# Mutating a nanobody against UPF0235 protein COY27_00665

The target was UPF0235 protein COY27_00665 from Candidatus Woesearchaeota.

Target sequence: MDLNDYIKDGLIKVKVTPNASRTELKFMTKALKLYLQAVPEKGKANAAVIKFFKKEYGLKVEIKSGELSREKVLRVFE

Starting nanobody, numbered sequentially like the target: QVQLVESGGGSVQAGGSLRLSCAASGSTSSIITKAWFRQAPGKGREGVAVINVFTRYADAVKGRFTISQDNAKNTLYLQMNSLKPEDTAMYYCAADRKFIPGRRWLLPENYAYWGQGTQVTVSS

Backbone model:
């Protein structure tokens, strides 16, 4: 599986887990999980998600829904 | 590392069809951009089609070629219909870990992984 399997109609559904031992993205059969190493405040958590996708994949994303939730929907744009 | 192996090339008469395949192996989960390029003798590699968040085609093949993928098989396809002699070229599968925006998908230097190619020959 690759990241494209989790992008549908320009949207990525991801479950974010803060306070992890390291930052990493895991490709589960029915879910995409992003572990964040830092203990981010709510606004900082969303910024970390956005920076991760830009740095690791060159993808520009914005939070479409779930700004205050661990379960987020990201919108991909150019 | 990622390895790409093309297949499905061959000789056909003008107006015919071919379906190319590109089998990917290795750490394929890190790939987001997948493309077909082609190179005619004495010419540079030119982009044919790309699939990532978006699907795009070179003008010369729009309406005739279709890029697709089967992620269960880690395979990229190029369906080529209404083939013309000017489609004669070595066809290459290419991939990259990063999203390649806009017209930059046409630039071979943006792709980290390449197959060895499969020959397509279209006779009149």
């Amino acid at each position: 599986m690759d990241l494209n399997d989790y992008i549908k109609d320009g949207l990525i559904k991801v479950k974010v887990t803060p306070n992890a031992s390291r930052t990493e993205l895991k490709f589960m059969t029915k879910a995409l999980k992003l572990y964040l190493q830092a203990v981010p405040e709510k606004g900082k958590a969303n910024a970390a998600v956005i920076k991760f996708f830009k740095k690791e994949y060159g993808l520009k994303v914005e939070i479409k829904s779930g700004e205050l939730s661990r379960e987020k929907v990201l919108r991909v744009f150019e | 590392q990622v390895q790409l192996v093309e297949s499905g090339g061959g000789s056909v008469q003008a107006g015919g069809s071919l379906r190319l395949s590109c089998a990917a192996s290795g750490s394929t989960s890190s790939i987001i951009t997948k493309a077909w390029f082609r190179q005619a003798p004495g010419k540079g590699r030119e982009g044919v089609a790309v699939i990532n968040v978006f699907t795009r085609y070179a003008d010369a093949v729009k309406g005739r070629f279709t890029i697709s993928q089967d992620n269960a098989k880690n395979t990229l396809y190029l369906q080529m219909n209404s083939l013309k002699p000017e489609d004669t070229a070595m066809y290459y599968c290419a991939a990259d870990r990063k999203f390649i925006p806009g017209r930059r998908w046409l630039l071979p230097e943006n792709y980290a992984y390449w197959g060895q190619g499969t020959q397509v020959t279209v006779s009149s």

Every structure and change in binding described here was computed, not measured.

## 1. I31Q+R97V

The predicted change in binding for I31Q+R97V was a decrease. In the parent, binder Ile31 (CDR1) only grazed target Asp2 and Asn4, and binder Arg97 (CDR3) grazed target Glu56 and Tyr57. Such light contacts did not explain the loss.

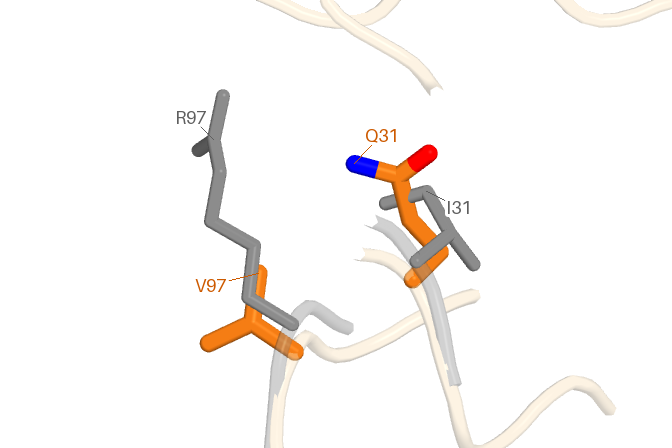
I31Q+R97V, with old side chains gray and new ones orange; target residues, blue in other close-ups, are too distant to appear. Dashes in these pictures mark polar contacts in a single prediction; the discussion ignores those that don't recur across predictions.

## 2. F99Y+G102R

Modelling F99Y+G102R suggested roughly unchanged binding, so the parent stayed. In CDR3, Phe99 had lain against target Leu59 and Glu78, and the backbones of binder Phe99 and Gly102 hydrogen-bonded to target Tyr57 and Glu78, respectively. Backbone bonds can survive side-chain swaps, though no reliable pose confirmed that here.

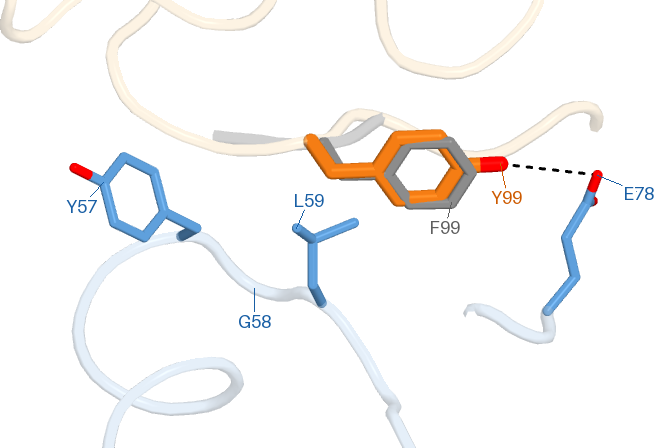
F99Y beside target Tyr57, Gly58, Leu59 and Glu78.

## 3. I32K+F54N+R56N

The I32K+F54N+R56N candidate was predicted to bind worse and was dropped. Binder Ile32 had nestled against target Leu3 and Leu59, while in CDR2 Phe54 touched target Glu78 and Arg56 formed a salt bridge with it. Putting a charge among leucines, removing the ring or losing the ion pair could each have hurt.

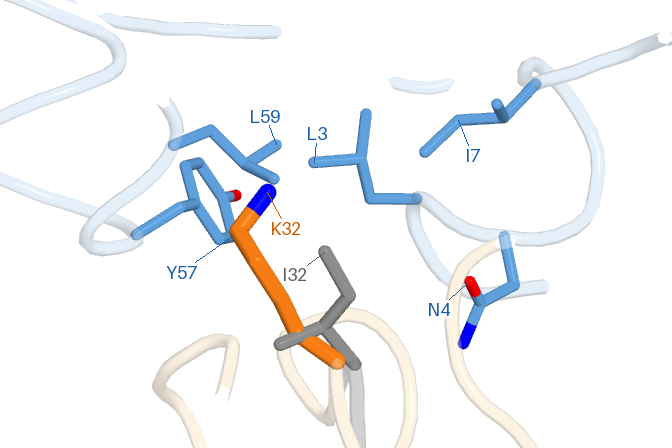
I32K laid onto the parent's pose, near target Leu3, Asn4 and Leu59.

## 4. F54W+R56K

F54W+R56K gave a better predicted binder, which became the parent. Binder Trp54 kept the contact with target Glu78 and also reached target Val76, while binder Lys56 preserved the salt bridge. The larger ring plausibly covered more nonpolar surface, although neither mutation was tested alone.

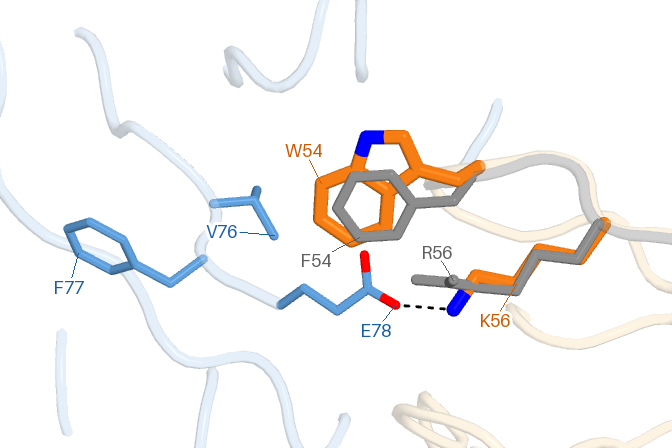
F54W+R56K beside target Val76, Phe77 and Glu78.

## 5. W54H+R97I+K98T

Following W54H+R97I+K98T, the modelled complex was far less stable. Histidine offered less surface than tryptophan for target Val76 and Glu78. Binder Arg97 had made little contact, but its neighbour Lys98 had touched target Tyr57 and hydrogen-bonded to the target's Lys55 backbone, probably beyond a threonine's reach.

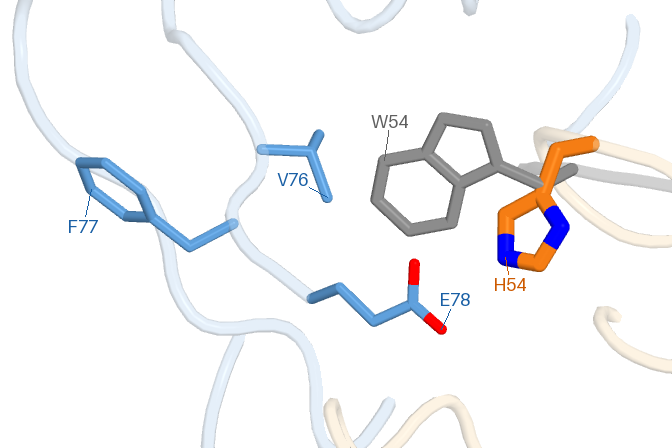
W54H laid onto the parent's pose, near target Val76, Phe77 and Glu78.

## 6. T28S+N52Y+V53Q

With T28S+N52Y+V53Q, predicted affinity worsened sharply. Binder Thr28 and Asn52 had only brushed the target, whereas binder Val53 sat against target Ile7 and Val76. A longer, polar glutamine may have suited that greasy patch poorly, and the adjacent tyrosine may have added crowding.

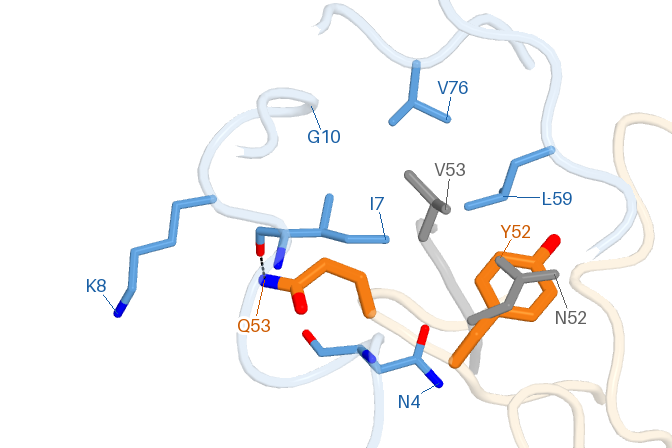
N52Y+V53Q near target Asn4, Ile7, Leu59 and Val76.

## 7. S29W+K34H+N52H

For S29W+K34H+N52H, computed binding decreased. Binder Lys34 had formed a salt bridge with target Asp2, which a mostly neutral histidine would struggle to keep. The mutations also added bulk where binder Ser29 met target Phe27 and where binder Asn52 skimmed target Asn4. Without a dependable pose, the cause remained open.

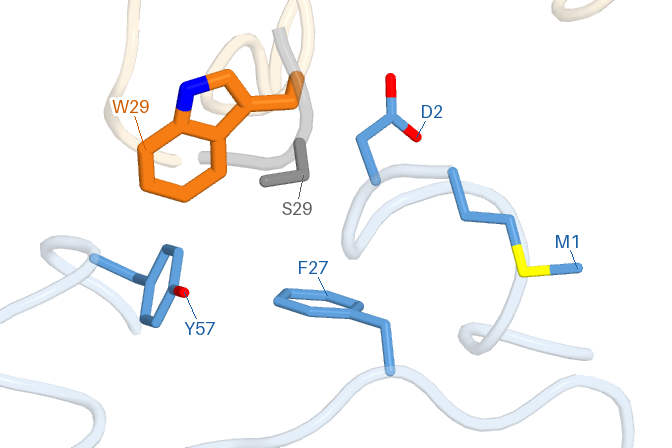
S29W near target Met1, Asp2, Phe27 and Tyr57.

## 8. S29K+V53A+F99Y

Modelling S29K+V53A+F99Y suggested far better binding, and it became the parent. The pose shifted. Binder Tyr99 kept phenylalanine's backbone bond to target Tyr57 and contact with Leu59, but now also pressed against target Leu3, Asn4, Ile7 and Tyr57, hydrogen-bonding to both the backbone and side chain of Asn4. Binder Ala53 left target Val76, stayed on Ile7 and bonded to Asn4 through its own backbone, while binder Trp54 gained target Leu59.

In exchange, binder Ile32 left target Leu3 and Leu59, binder Lys34 lost its salt bridge, and binder Lys29 had no lasting contact. Since F99Y had brought no gain alongside G102R, the tyrosine may have needed the room left by a smaller residue 53.

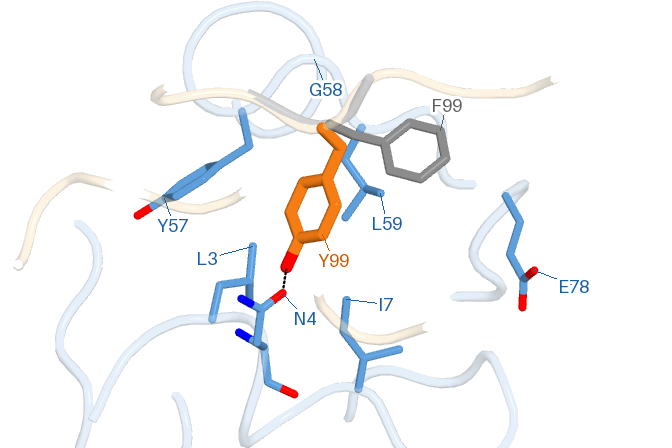
F99Y among target Leu3, Asn4, Ile7, Tyr57 and Leu59.

## 9. Y99K+R104L

The Y99K+R104L candidate was discarded, with far weaker predicted binding. Binder Arg104 had sat near target Lys54, so leucine should have eased a like-charge repulsion. Any benefit was probably swamped by putting a flexible, charged lysine in the largely nonpolar site of binder Tyr99.

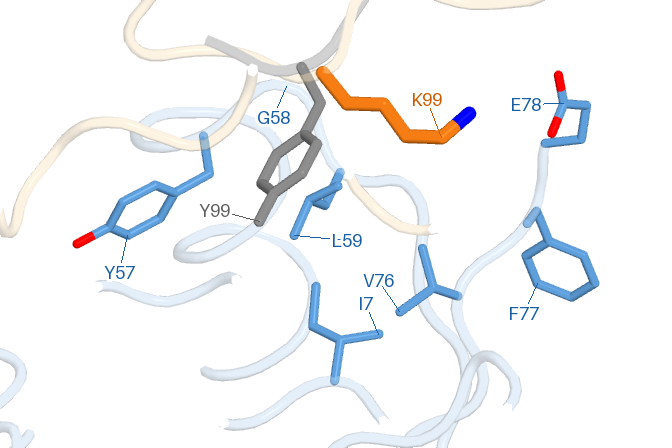
Y99K near target Ile7, Tyr57, Leu59 and Val76.

## 10. I32W+N52H

I32W+N52H made a far worse binder in the prediction. Binder Ile32 had rested on target Asp2 and Tyr57, with its backbone bonded to target Asn4, which binder Asn52 lightly touched. Larger rings may have crowded this area, though the candidate could not be placed reliably.

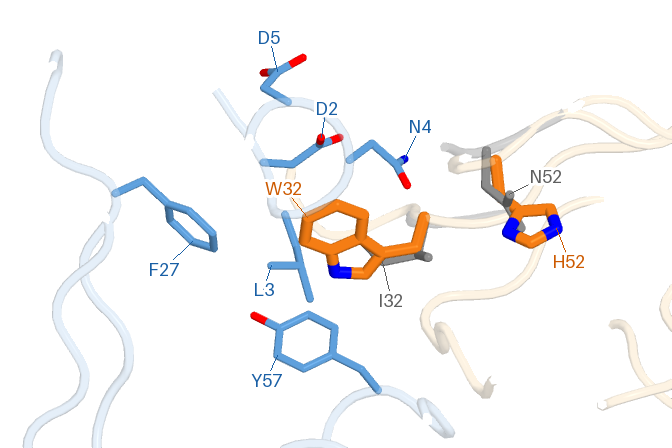
I32W+N52H laid onto the parent's pose, near target Asp2, Asn4 and Tyr57.

## 11. I32W+P101V

After I32W+P101V, the complex was predicted to be much less stable. Binder Trp32 spread over target Asp2, Leu3, Asn4 and Tyr57, and binder Val101 reached target Lys60 where proline had made only glancing contacts. However, binder Ala53 lost its bond to target Asn4, and binder Tyr99 lost its packing there and its bond to that residue's backbone. Both losses with I32W suggested that the bulky ring disturbed this network.

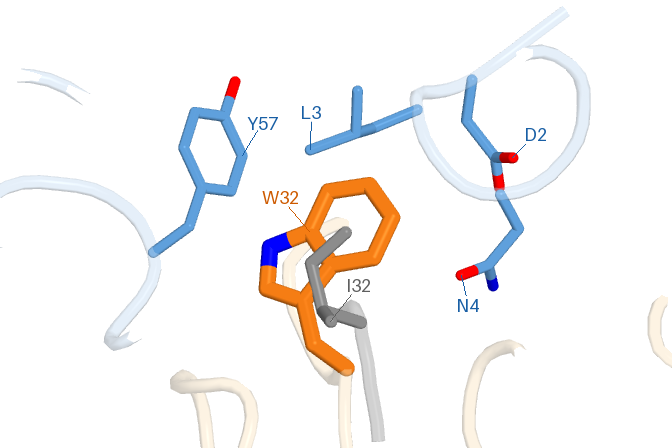
I32W against target Asp2, Leu3, Asn4 and Tyr57.

## 12. K56H+G102S

With K56H+G102S, computed affinity fell steeply. Binder Lys56 was by then scarcely touching target Glu78, but binder Gly102 shared a backbone-to-backbone hydrogen bond with it. Glycine allows backbone angles that serine disfavours, which might have mattered in the shifted pose; G102R had been tolerated alongside F99Y before the shift.

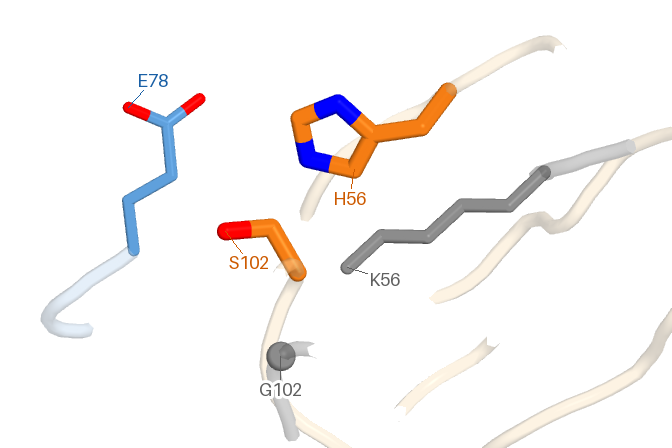
K56H+G102S near target Glu78.

## 13. W54Y+Y99F

The predicted change for W54Y+Y99F was a large decrease in binding. Binder Trp54 had spanned target Leu59, Val76 and Glu78, a stretch that tyrosine would probably cover less fully. Phenylalanine at binder position 99 also lacked a hydroxyl to offer target Asn4.

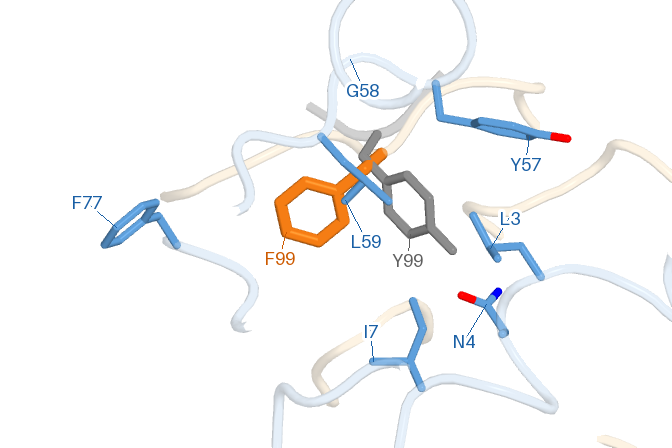
Y99F near target Leu3, Asn4, Ile7 and Tyr57.

## 14. A53N+Y99V

Calculations on A53N+Y99V pointed to much poorer binding. Valine was unlikely to replace either the ring contacts or the side-chain hydrogen bonds of binder Tyr99. Asparagine meanwhile added polar bulk where binder Ala53 had fitted against target Asn4 and Ile7.

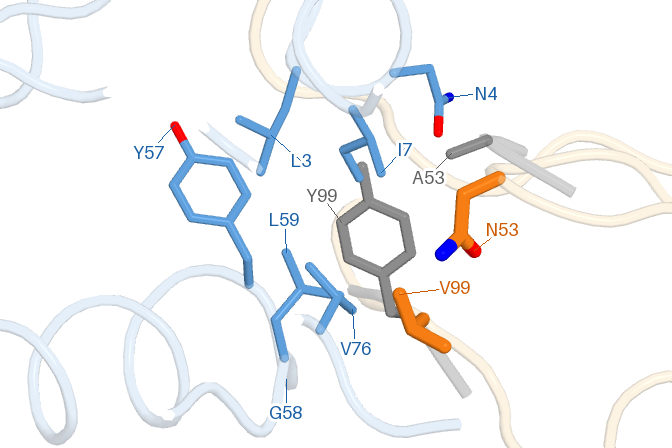
A53N+Y99V near target Asn4, Ile7, Tyr57 and Leu59.

## 15. Y99F+R104Y

The Y99F+R104Y candidate was expected to bind worse and was set aside. Binder Phe99 kept tyrosine's packing partners and the backbone bond to target Tyr57, but lost the hydrogen bonds to target Asn4. Binder Tyr104 removed the like charge near target Lys54 and made no persistent contact.

Elsewhere, binder Trp54 gained target Ile7 and a hydrogen bond to target Glu78, and binder Lys56 regained its salt bridge. A loss despite those gains implicated the missing hydroxyl, although R104Y could have contributed.

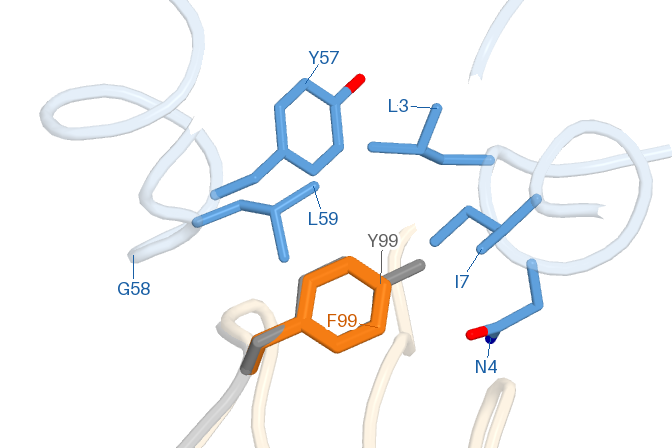
Y99F among target Leu3, Asn4, Ile7, Tyr57 and Leu59.

## 16. A53V+K98G

A53V+K98G produced a much worse predicted binder. Valine had fitted at binder position 53 in the earlier pose, but may now have obstructed the close approach to target Asn4. Glycine removed the binder's Lys98 side chain, which had contacted target Lys55, Tyr57 and Gly58, and may have loosened CDR3.

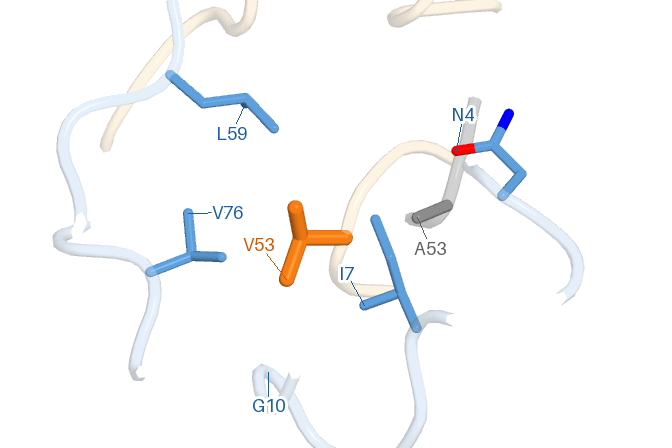
A53V near target Asn4, Ile7, Leu59 and Val76.

## 17. K98L+I100F

Following K98L+I100F, the modelled complex was more stable, and both mutations were kept. Binder Leu98 stayed against target Tyr57 but gave up lysine's contact with Gly58 and its bond to the Lys55 backbone. Binder Phe100, like the isoleucine before it, had no consistent target contact.

The new contacts appeared elsewhere: binder Arg97 bonded to the backbone of target Glu56, and binder Trp54 reached target Ile7 and hydrogen-bonded to Glu78. The benefit may therefore have come indirectly, through how the loop settled.

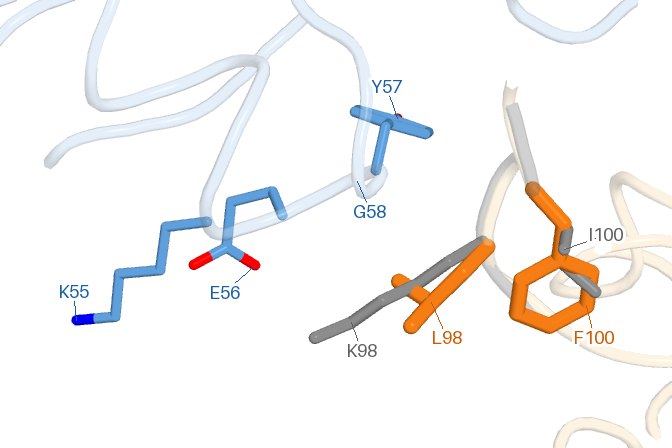
K98L+I100F near target Lys55, Glu56, Tyr57 and Gly58.

## The final design and what the predictions favored

Candidate 17 was the best overall, carrying S29K+V53A+F54W+R56K+K98L+F99Y+I100F. It was predicted to bind far better than the starting nanobody, with a confidently modelled interface.

Final sequence: QVQLVESGGGSVQAGGSLRLSCAASGSTKSIITKAWFRQAPGKGREGVAVINAWTKYADAVKGRFTISQDNAKNTLYLQMNSLKPEDTAMYYCAADRLYFPGRRWLLPENYAYWGQGTQVTVSS

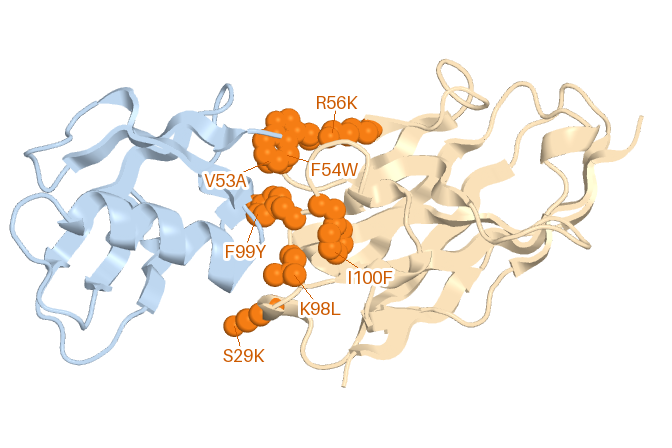
The final complex, with the target pale blue, the binder pale orange and side chains that differ from the start as orange spheres.

The predictions favored a binder that hydrogen-bonded to target Asn4 while covering the nonpolar surface of target Leu3, Ile7, Tyr57, Leu59 and Val76. Tyrosine at binder position 99 did both. It worked best with a small alanine at 53 and a medium-sized isoleucine at 32, each offering its backbone to target Asn4.

Around that core, the models favored a broad tryptophan at binder position 54, reaching from target Ile7 to Glu78, and a leucine at binder position 98 against target Tyr57. Binder Arg97 supplied a bond to the target backbone. The original salt bridges were absent from the final interface.

Because mutations always came in groups, the things to avoid were inferences. On the binder, the predictions disfavored replacing Tyr99, even with phenylalanine, as well as enlarging Ala53, shrinking Trp54, putting bulk or charge at 32, and cutting 98 down to threonine or glycine.